Biochemist: The target is a possible adhesin/hemolysin from Eubacteriales, perhaps one domain of it: MFESALGYNKSNADVLMKQIYDKLSKSGAIVGKLDQYGQRYTVDMLIEGVNGKVATVRTGWILKTGSNIPELTTIYVK

The starting nanobody, numbered sequentially along its chain, is: QVQLQESGGGLVQPGGSLRLSCAASGSISSFNIMGWYRQTPGNQRELVATINSNGNTAYADSLKGRFTISRENAENTVYLQMNSLKPEDTAIYYCKYTRFRNILYFDPYWGQGTQVTVSS

A model of the two together, with the target as the first chain:
């Protein structure tokens, strides 16, 4: 999905991840499920591909119970 | 800064009940997560219950059914109703408040703790 949509693959995944983290502070979070493992969030953002295309990428996050550092759980092109 | 004031702890006989309160004041965020943790000597703090500002709750599996968390958003106060107390529930109970600013910045605050003692 990422390769066909945006040209990202295993060899350049670090470029994708850098773009995602750079945009997190500017992107709104939607509050998700809370359970004993933590509070979940989703963050959508526009990501520029190495192929010149742009797509909306959905990232999923959890703030684990007892933690102050959110962790990435899912990532996909919408 | 967020300040937390816990109350409601004390000495109780097995089978008894207590209700803990935690009032938050200061820089209160519109979305936040509050919770109760407990700690015995020589052990790490363990989850008891959590509740977010939307009213969603979660419990440690072993405590579900005996303990109930609730909150009053207008007063930024959470409660822990503890029923059917057992000696193993003896611990210091800490309120935690997690302030949400954005996905990169979560600010945790802890209360000073309130002692609960269940004497056999």
């Amino acid at each position: 999905m990422f390769e066909s949509a945006l040209g990202y693959n295993k060899s350049n995944a670090d470029v994708l991840m850098k773009q995602i983290y750079d945009k997190l502070s500017k992107s709104g979070a939607i509050v998700g499920k809370l359970d004993q493992y933590g509070q979940r969030y989703t963050v959508d953002m526009l990501i520029e591909g190495v192929n010149g295309k742009v797509a909306t990428v959905r990232t999923g996050w959890i703030l684990k119970t007892g933690s102050n550092i959110p962790e990435l759980t899912t990532i996909y092109v919408k | 800064q967020v300040q937390l004031q816990e109350s409601g702890g004390g000495l109780v006989q097995p089978g008894g009940s207590l209700r803990l309160s935690c009032a938050a004041s200061g820089s209160i965020s519109s979305f936040n997560i509050m919770g109760w943790y407990r700690q015995t000597p020589g052990n790490q703090r363990e989850l008891v219950a959590t509740i977010n500002s939307n009213g969603n709750t979660a419990y440690a599996d072993s405590l579900k059914g005996r303990f109930t968390i609730s909150r009053e958003n207008a007063e930024n106060t959470v409660y822990l109703q503890m029923n059917s107390l057992k000696p193993e529930d003896t611990a210091i109970y800490y309120c935690k408040y997690t302030r949400f600013r954005n996905i990169l910045y979560f600010d945790p605050y802890w209360g000073q703790g309130t002692q609960v003692t269940v004497s056999s």

Every structure and binding effect we discuss is computed, not measured.

What happens with N54Q, I103M and F106R in the binder?

Structural biologist: That variant is inferior by the score, so the starting design remains the baseline. In CDR3, I103 rests against the target's L24, Y41 and V43, and F106 against Y41, L63 and P70, while N54 in CDR2 only grazes target V31. The variant has no reliable predicted placement. Charged arginine may suit that largely nonpolar surface poorly, but the replacements are not separated.

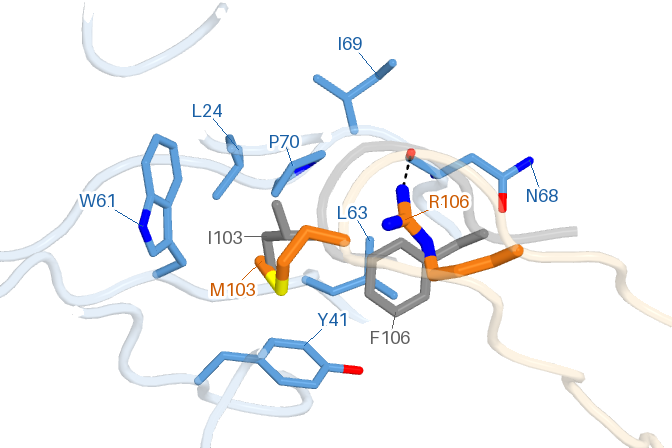
Binder I103M and F106R near target L24, Y41, L63 and P70, with old side chains gray, new ones orange and target residues blue. Here and below, any dashes link polar atoms that lie close in one sampled model; the text goes by what most predictions agree on, which may be fewer bonds.

Biochemist: What about F106I alone?

Structural biologist: It is a predicted gain and becomes the baseline. Isoleucine keeps the contacts with target L63 and P70 but gives up the ring's contact with Y41, and binder I103 loses target V43. A compact, branched hydrophobic side chain may fit better here, though the lost contacts do not themselves explain the gain.

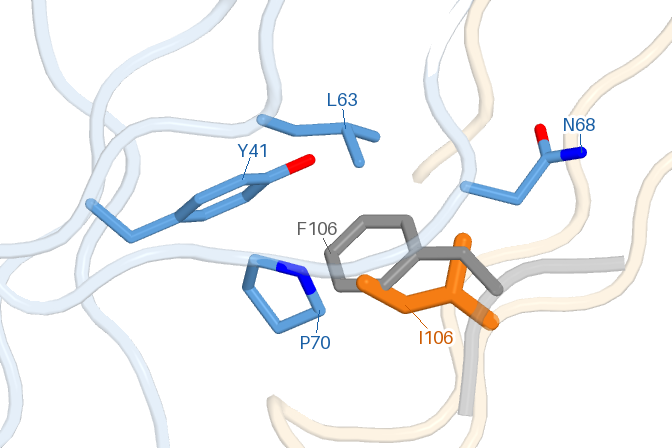
Binder F106I beside target Y41, L63, N68 and P70.

Biochemist: How do I33M, F100L and I106W fare?

Structural biologist: They are expected to hurt. In CDR1, M33 meets target Q39 as isoleucine does. In CDR3, W106 keeps target L63 and P70 and adds packing and a hydrogen bond with Y41, but L100 loses phenylalanine's hold on target A29 and Y41. Contacts also shift around binder I103 and L104. Losing the ring at 100 may outweigh the new hydrogen bond.

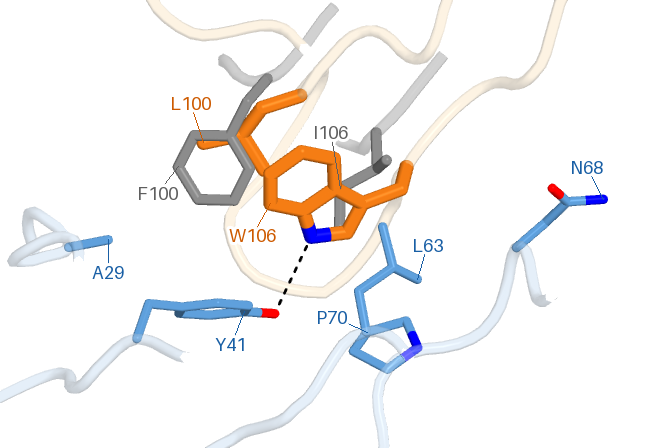
Binder I106W and F100L near target A29, Y41, L63 and P70.

Biochemist: And F31Y, Y59L and P108R?

Structural biologist: A large predicted loss. In the baseline, F31 in CDR1 lies against target V31, Q39 and Y41, Y59 in CDR2 brushes Q36, and P108 in CDR3 meets N68. The variant cannot be placed with confidence, so I cannot tell whether the added hydroxyl, the lost ring or the new charge is responsible.

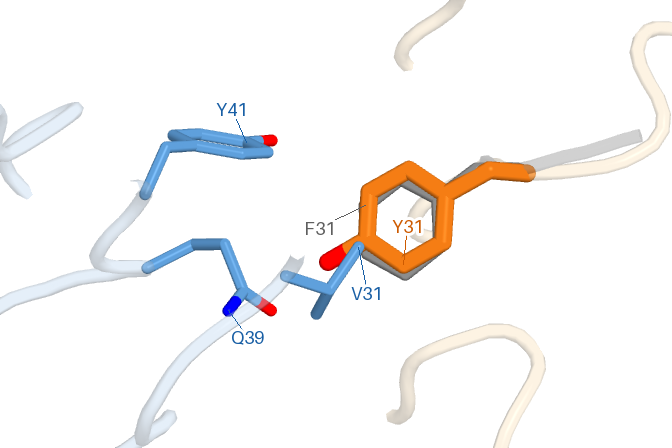
Binder F31Y, laid onto the baseline's pose, near target V31, Q39 and Y41.

Biochemist: What does F100I do by itself?

Structural biologist: It is expected to hurt. The baseline's phenylalanine sits against target A29 and Y41, whereas isoleucine only skims Y41 and L63. A new contact between binder I106 and target N68 does not compensate. Since both side chains are hydrophobic, I infer that this position needs the reach and flat face of the ring.

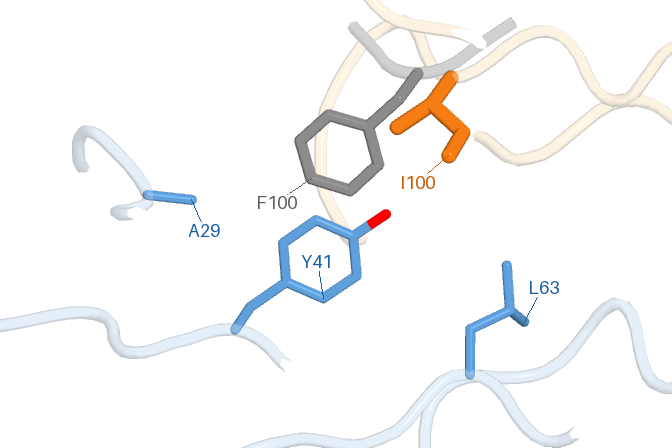
Binder F100I beside target A29, Y41 and L63.

Biochemist: How about I51V, F100L and I106L together?

Structural biologist: That variant is far inferior by the score, with no dependable pose. In the baseline, I51 in CDR2 hardly reaches target L34, while F100 contacts A29 and Y41, and I106 contacts L63 and P70. Removing the F100 ring is again a plausible cause, though the other replacements may contribute. Keeping side chains hydrophobic does not guarantee that their shapes fit.

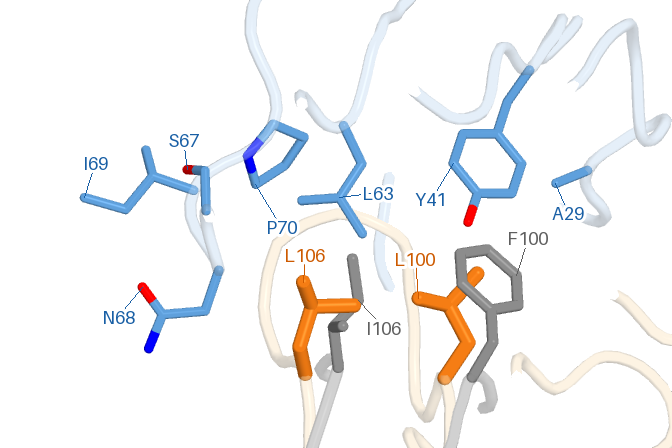
Binder I106L and F100L near target A29, Y41, L63 and P70.

Biochemist: What comes of N52S, I103L and P108T?

Structural biologist: They are expected to help, and all three enter the baseline. In CDR3, L103 keeps target L24 and Y41, trades W61 and P70 for S27, G28 and A29, and hydrogen-bonds to Y41 through its backbone. T108 hydrogen-bonds to target N68, where proline only rests. In CDR2, the shorter S52 gives up a hydrogen bond to target Q39 and most contact with L34. Binder A58, N102 and L104 also pick up target L34, S25 and Y21, respectively. CDR3 may be better seated, but no single replacement can take the credit.

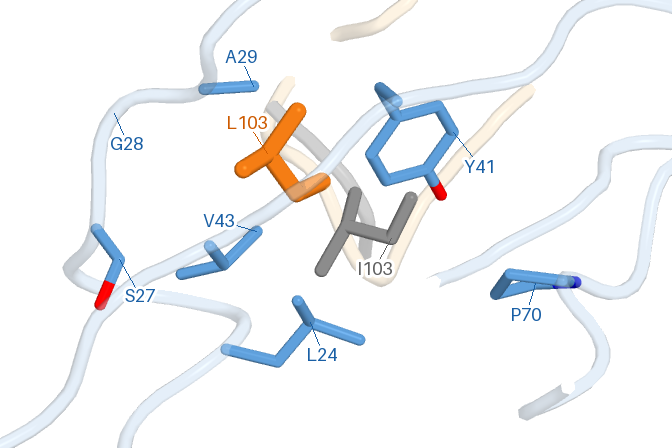
Binder I103L among target L24, S27, G28, A29 and Y41.

Biochemist: And S52N with A58I and F100I?

Structural biologist: The predicted loss is large, and the variant's placement is uncertain. Asparagine returns to 52, where serine only brushes target L34 and Q39. A58 in CDR2 lies against target L34 and D35, where isoleucine might be crowded. F100 covers target Y41 and L63, and its replacement is a suspect because it is also unfavorable alone.

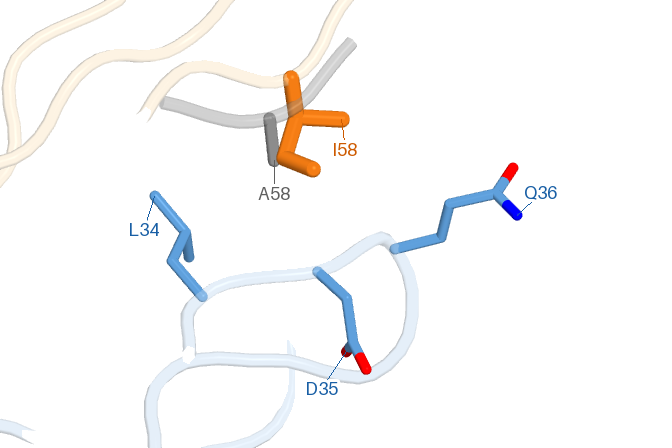
Binder A58I beside target L34, D35 and Q36.

Biochemist: What is the effect of M34R in the binder?

Structural biologist: It is expected to hurt badly. This CDR1 methionine has no consistent contact with the target, and the variant has no reliable pose, so contacts offer no explanation. This position usually points into a nanobody's core, where a charge could disturb the fold supporting the loops.

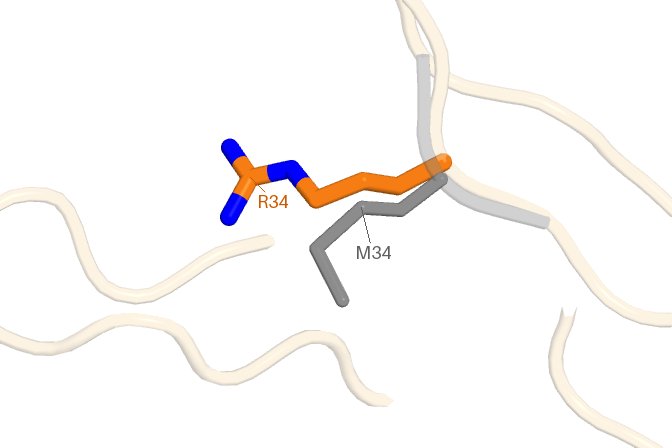
Binder M34R laid onto the baseline's pose, with no target residue close enough to draw.

Biochemist: How do I33K, S52Q and L104F compare with the baseline?

Structural biologist: They are far inferior by the score. In the baseline, I33 leans on target Q39, S52 lies at the edge of L34 and Q39, and L104 in CDR3 meets the helix residues Y21, L24 and S25. Longer or bulkier side chains might crowd these sites, but without a trustworthy pose that remains a guess.

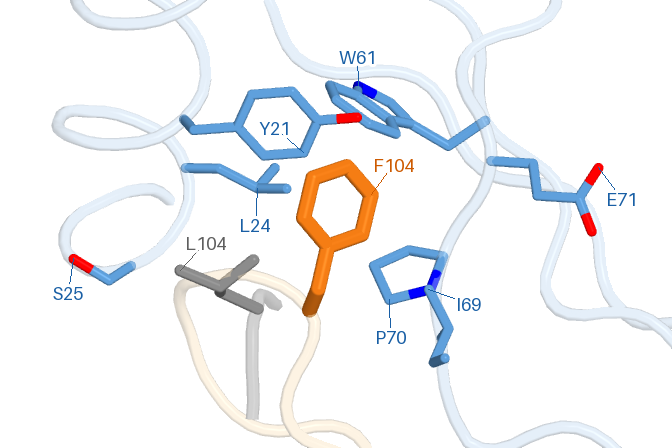
Binder L104F, laid onto the baseline's pose, near target Y21, L24, S25 and W61.

Biochemist: And N54V alone?

Structural biologist: It brings a large predicted loss. N54 makes only glancing contact with target V31, and the variant cannot be confidently positioned, so the contacts do not account for it. Asparagine tolerates turn conformations that branched valine disfavors, so the cost may lie in the shape of CDR2.

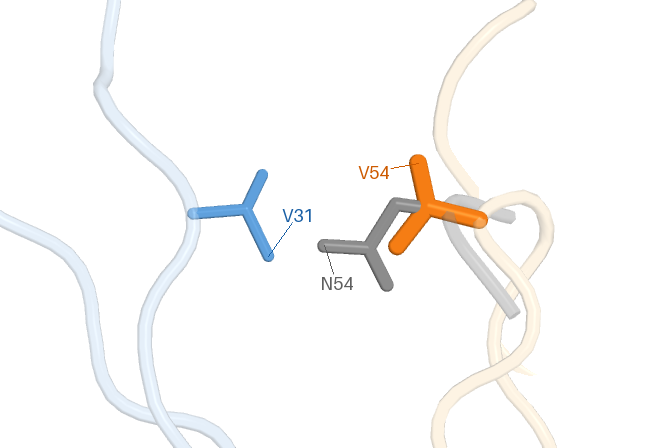
Binder N54V near target V31.

Biochemist: What about T50M, L104R and T108V?

Structural biologist: This variant is superior by the score and becomes the baseline. R104 retains leucine's packing with target Y21, L24 and S25, and adds a salt bridge to D22 and a hydrogen bond to the Y21 backbone. Arginine plausibly suits this helix because its stem can pack while its charged tip finds polar partners. In CDR2, M50 settles against target L34, which threonine scarcely reaches. V108 loses the hydrogen bond to target N68, but the backbone of binder I106 gains one there. The individual contributions remain unresolved.

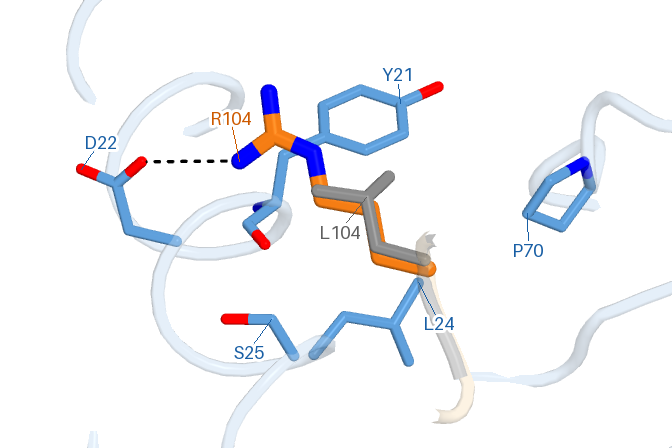
Binder L104R beside target Y21, D22, L24 and S25.

Biochemist: What follows from F31S, F100I and I106F?

Structural biologist: They are expected to hurt greatly. S31 loses the ring's packing with target Q39 and only grazes V31. I100 keeps target Y41 but loses L63. F106 keeps target L63 and P70 but loses N68, including the backbone hydrogen bond. Binder L103 also loses its hydrogen bond to target Y41. Some new contacts form at binder N102 and L103, apparently too little to offset the losses across CDR1 and CDR3.

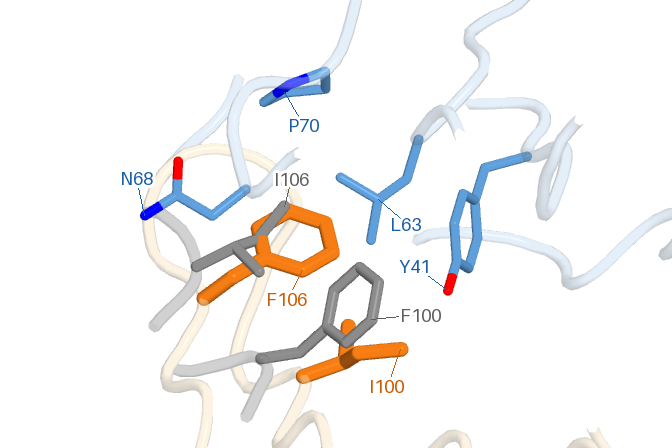
Binder I106F and F100I near target Y41, L63, N68 and P70.

Biochemist: How does I106R fare by itself?

Structural biologist: It is far inferior by the score, and no convincing pose emerges. I106 nestles against target L63, N68 and P70, with its backbone bonded to N68. This replacement is isolated, so it supports the inference that a long, charged side chain is a poor match for the nonpolar patch at L63 and P70.

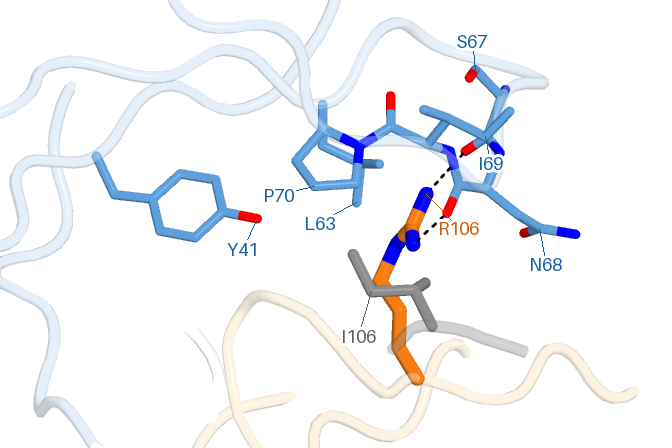
Binder I106R near target Y41, L63, N68 and P70.

Biochemist: And I51L?

Structural biologist: That is a large predicted loss. Position 51 loses only a faint contact with target L34, but CDR3 changes too: binder L103 loses target G28, A29 and its backbone hydrogen bond to Y41. Binder F31, N102 and L103 gain contacts with target Y41, S25 and W61, respectively, without making up for it. I suspect an indirect effect through the nanobody's internal packing.

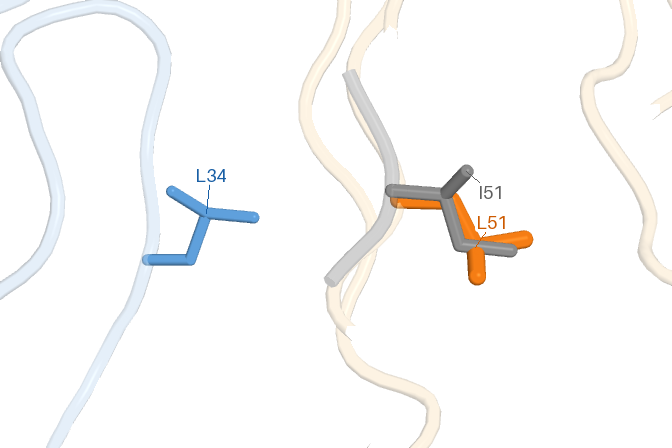
Binder I51L near target L34.

Biochemist: What happens with M50T, R104L and I106F?

Structural biologist: Together they are expected to hurt severely, leaving no reliable placement. These reversions remove the methionine that reaches target L34, the arginine that pairs with D22, and the isoleucine seated at L63, N68 and P70. That agrees with the earlier gains, without showing which reversion costs most.

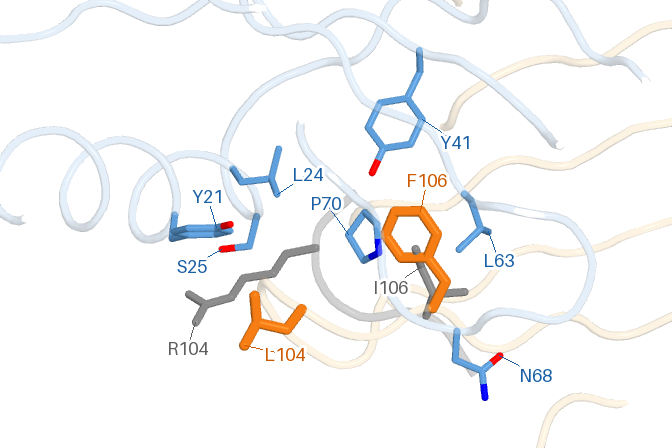
Binder I106F and R104L near target Y21, L24, S25, L63 and P70.

Biochemist: Which design is best overall?

Structural biologist: The one carrying T50M, N52S, I103L, L104R, F106I and P108V relative to the start. It is far superior to the start by the score, and its interface is predicted with confidence. Its sequence is: QVQLQESGGGLVQPGGSLRLSCAASGSISSFNIMGWYRQTPGNQRELVAMISSNGNTAYADSLKGRFTISRENAENTVYLQMNSLKPEDTAIYYCKYTRFRNLRYIDVYWGQGTQVTVSS

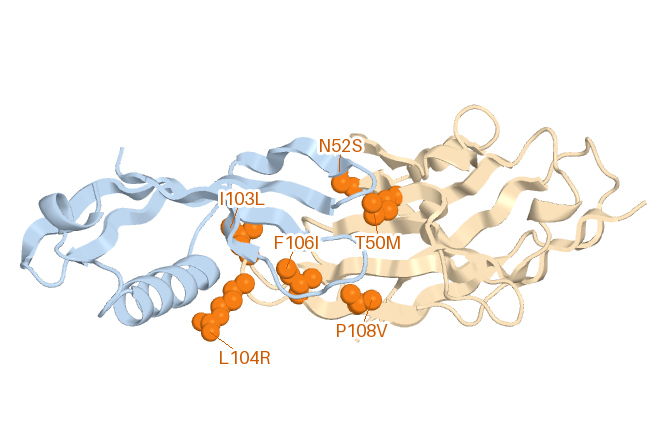
The whole final complex, with the target pale blue, the binder pale orange and side chains that differ from the start as orange spheres.

Biochemist: What does this target want from a binder?

Structural biologist: The predictions favor a CDR3 that covers target L24, Y41, L63 and P70 with hydrophobic side chains of particular shapes. Single replacements support phenylalanine over isoleucine at binder position 100, and the reverse at 106. Leucine at 103 and arginine at 104, reaching target D22, are favored too, though only as parts of combined changes. The loop's backbone adds hydrogen bonds to target Y41 and N68.

Outside CDR3, the favored design sets F31 and I33 against target Q39, and M50, N56 and A58 around target L34. In the framework, Y37 meets target T65, while L47 and D61 meet Q36.

The predictions argue against arginine at binder position 106 and against removing the ring at 100. They also favor keeping binder M34, I51 and N54: these make little or no contact with the target, yet M34R, I51L and N54V each bring a large predicted loss, perhaps because the original residues hold the binding loops in shape.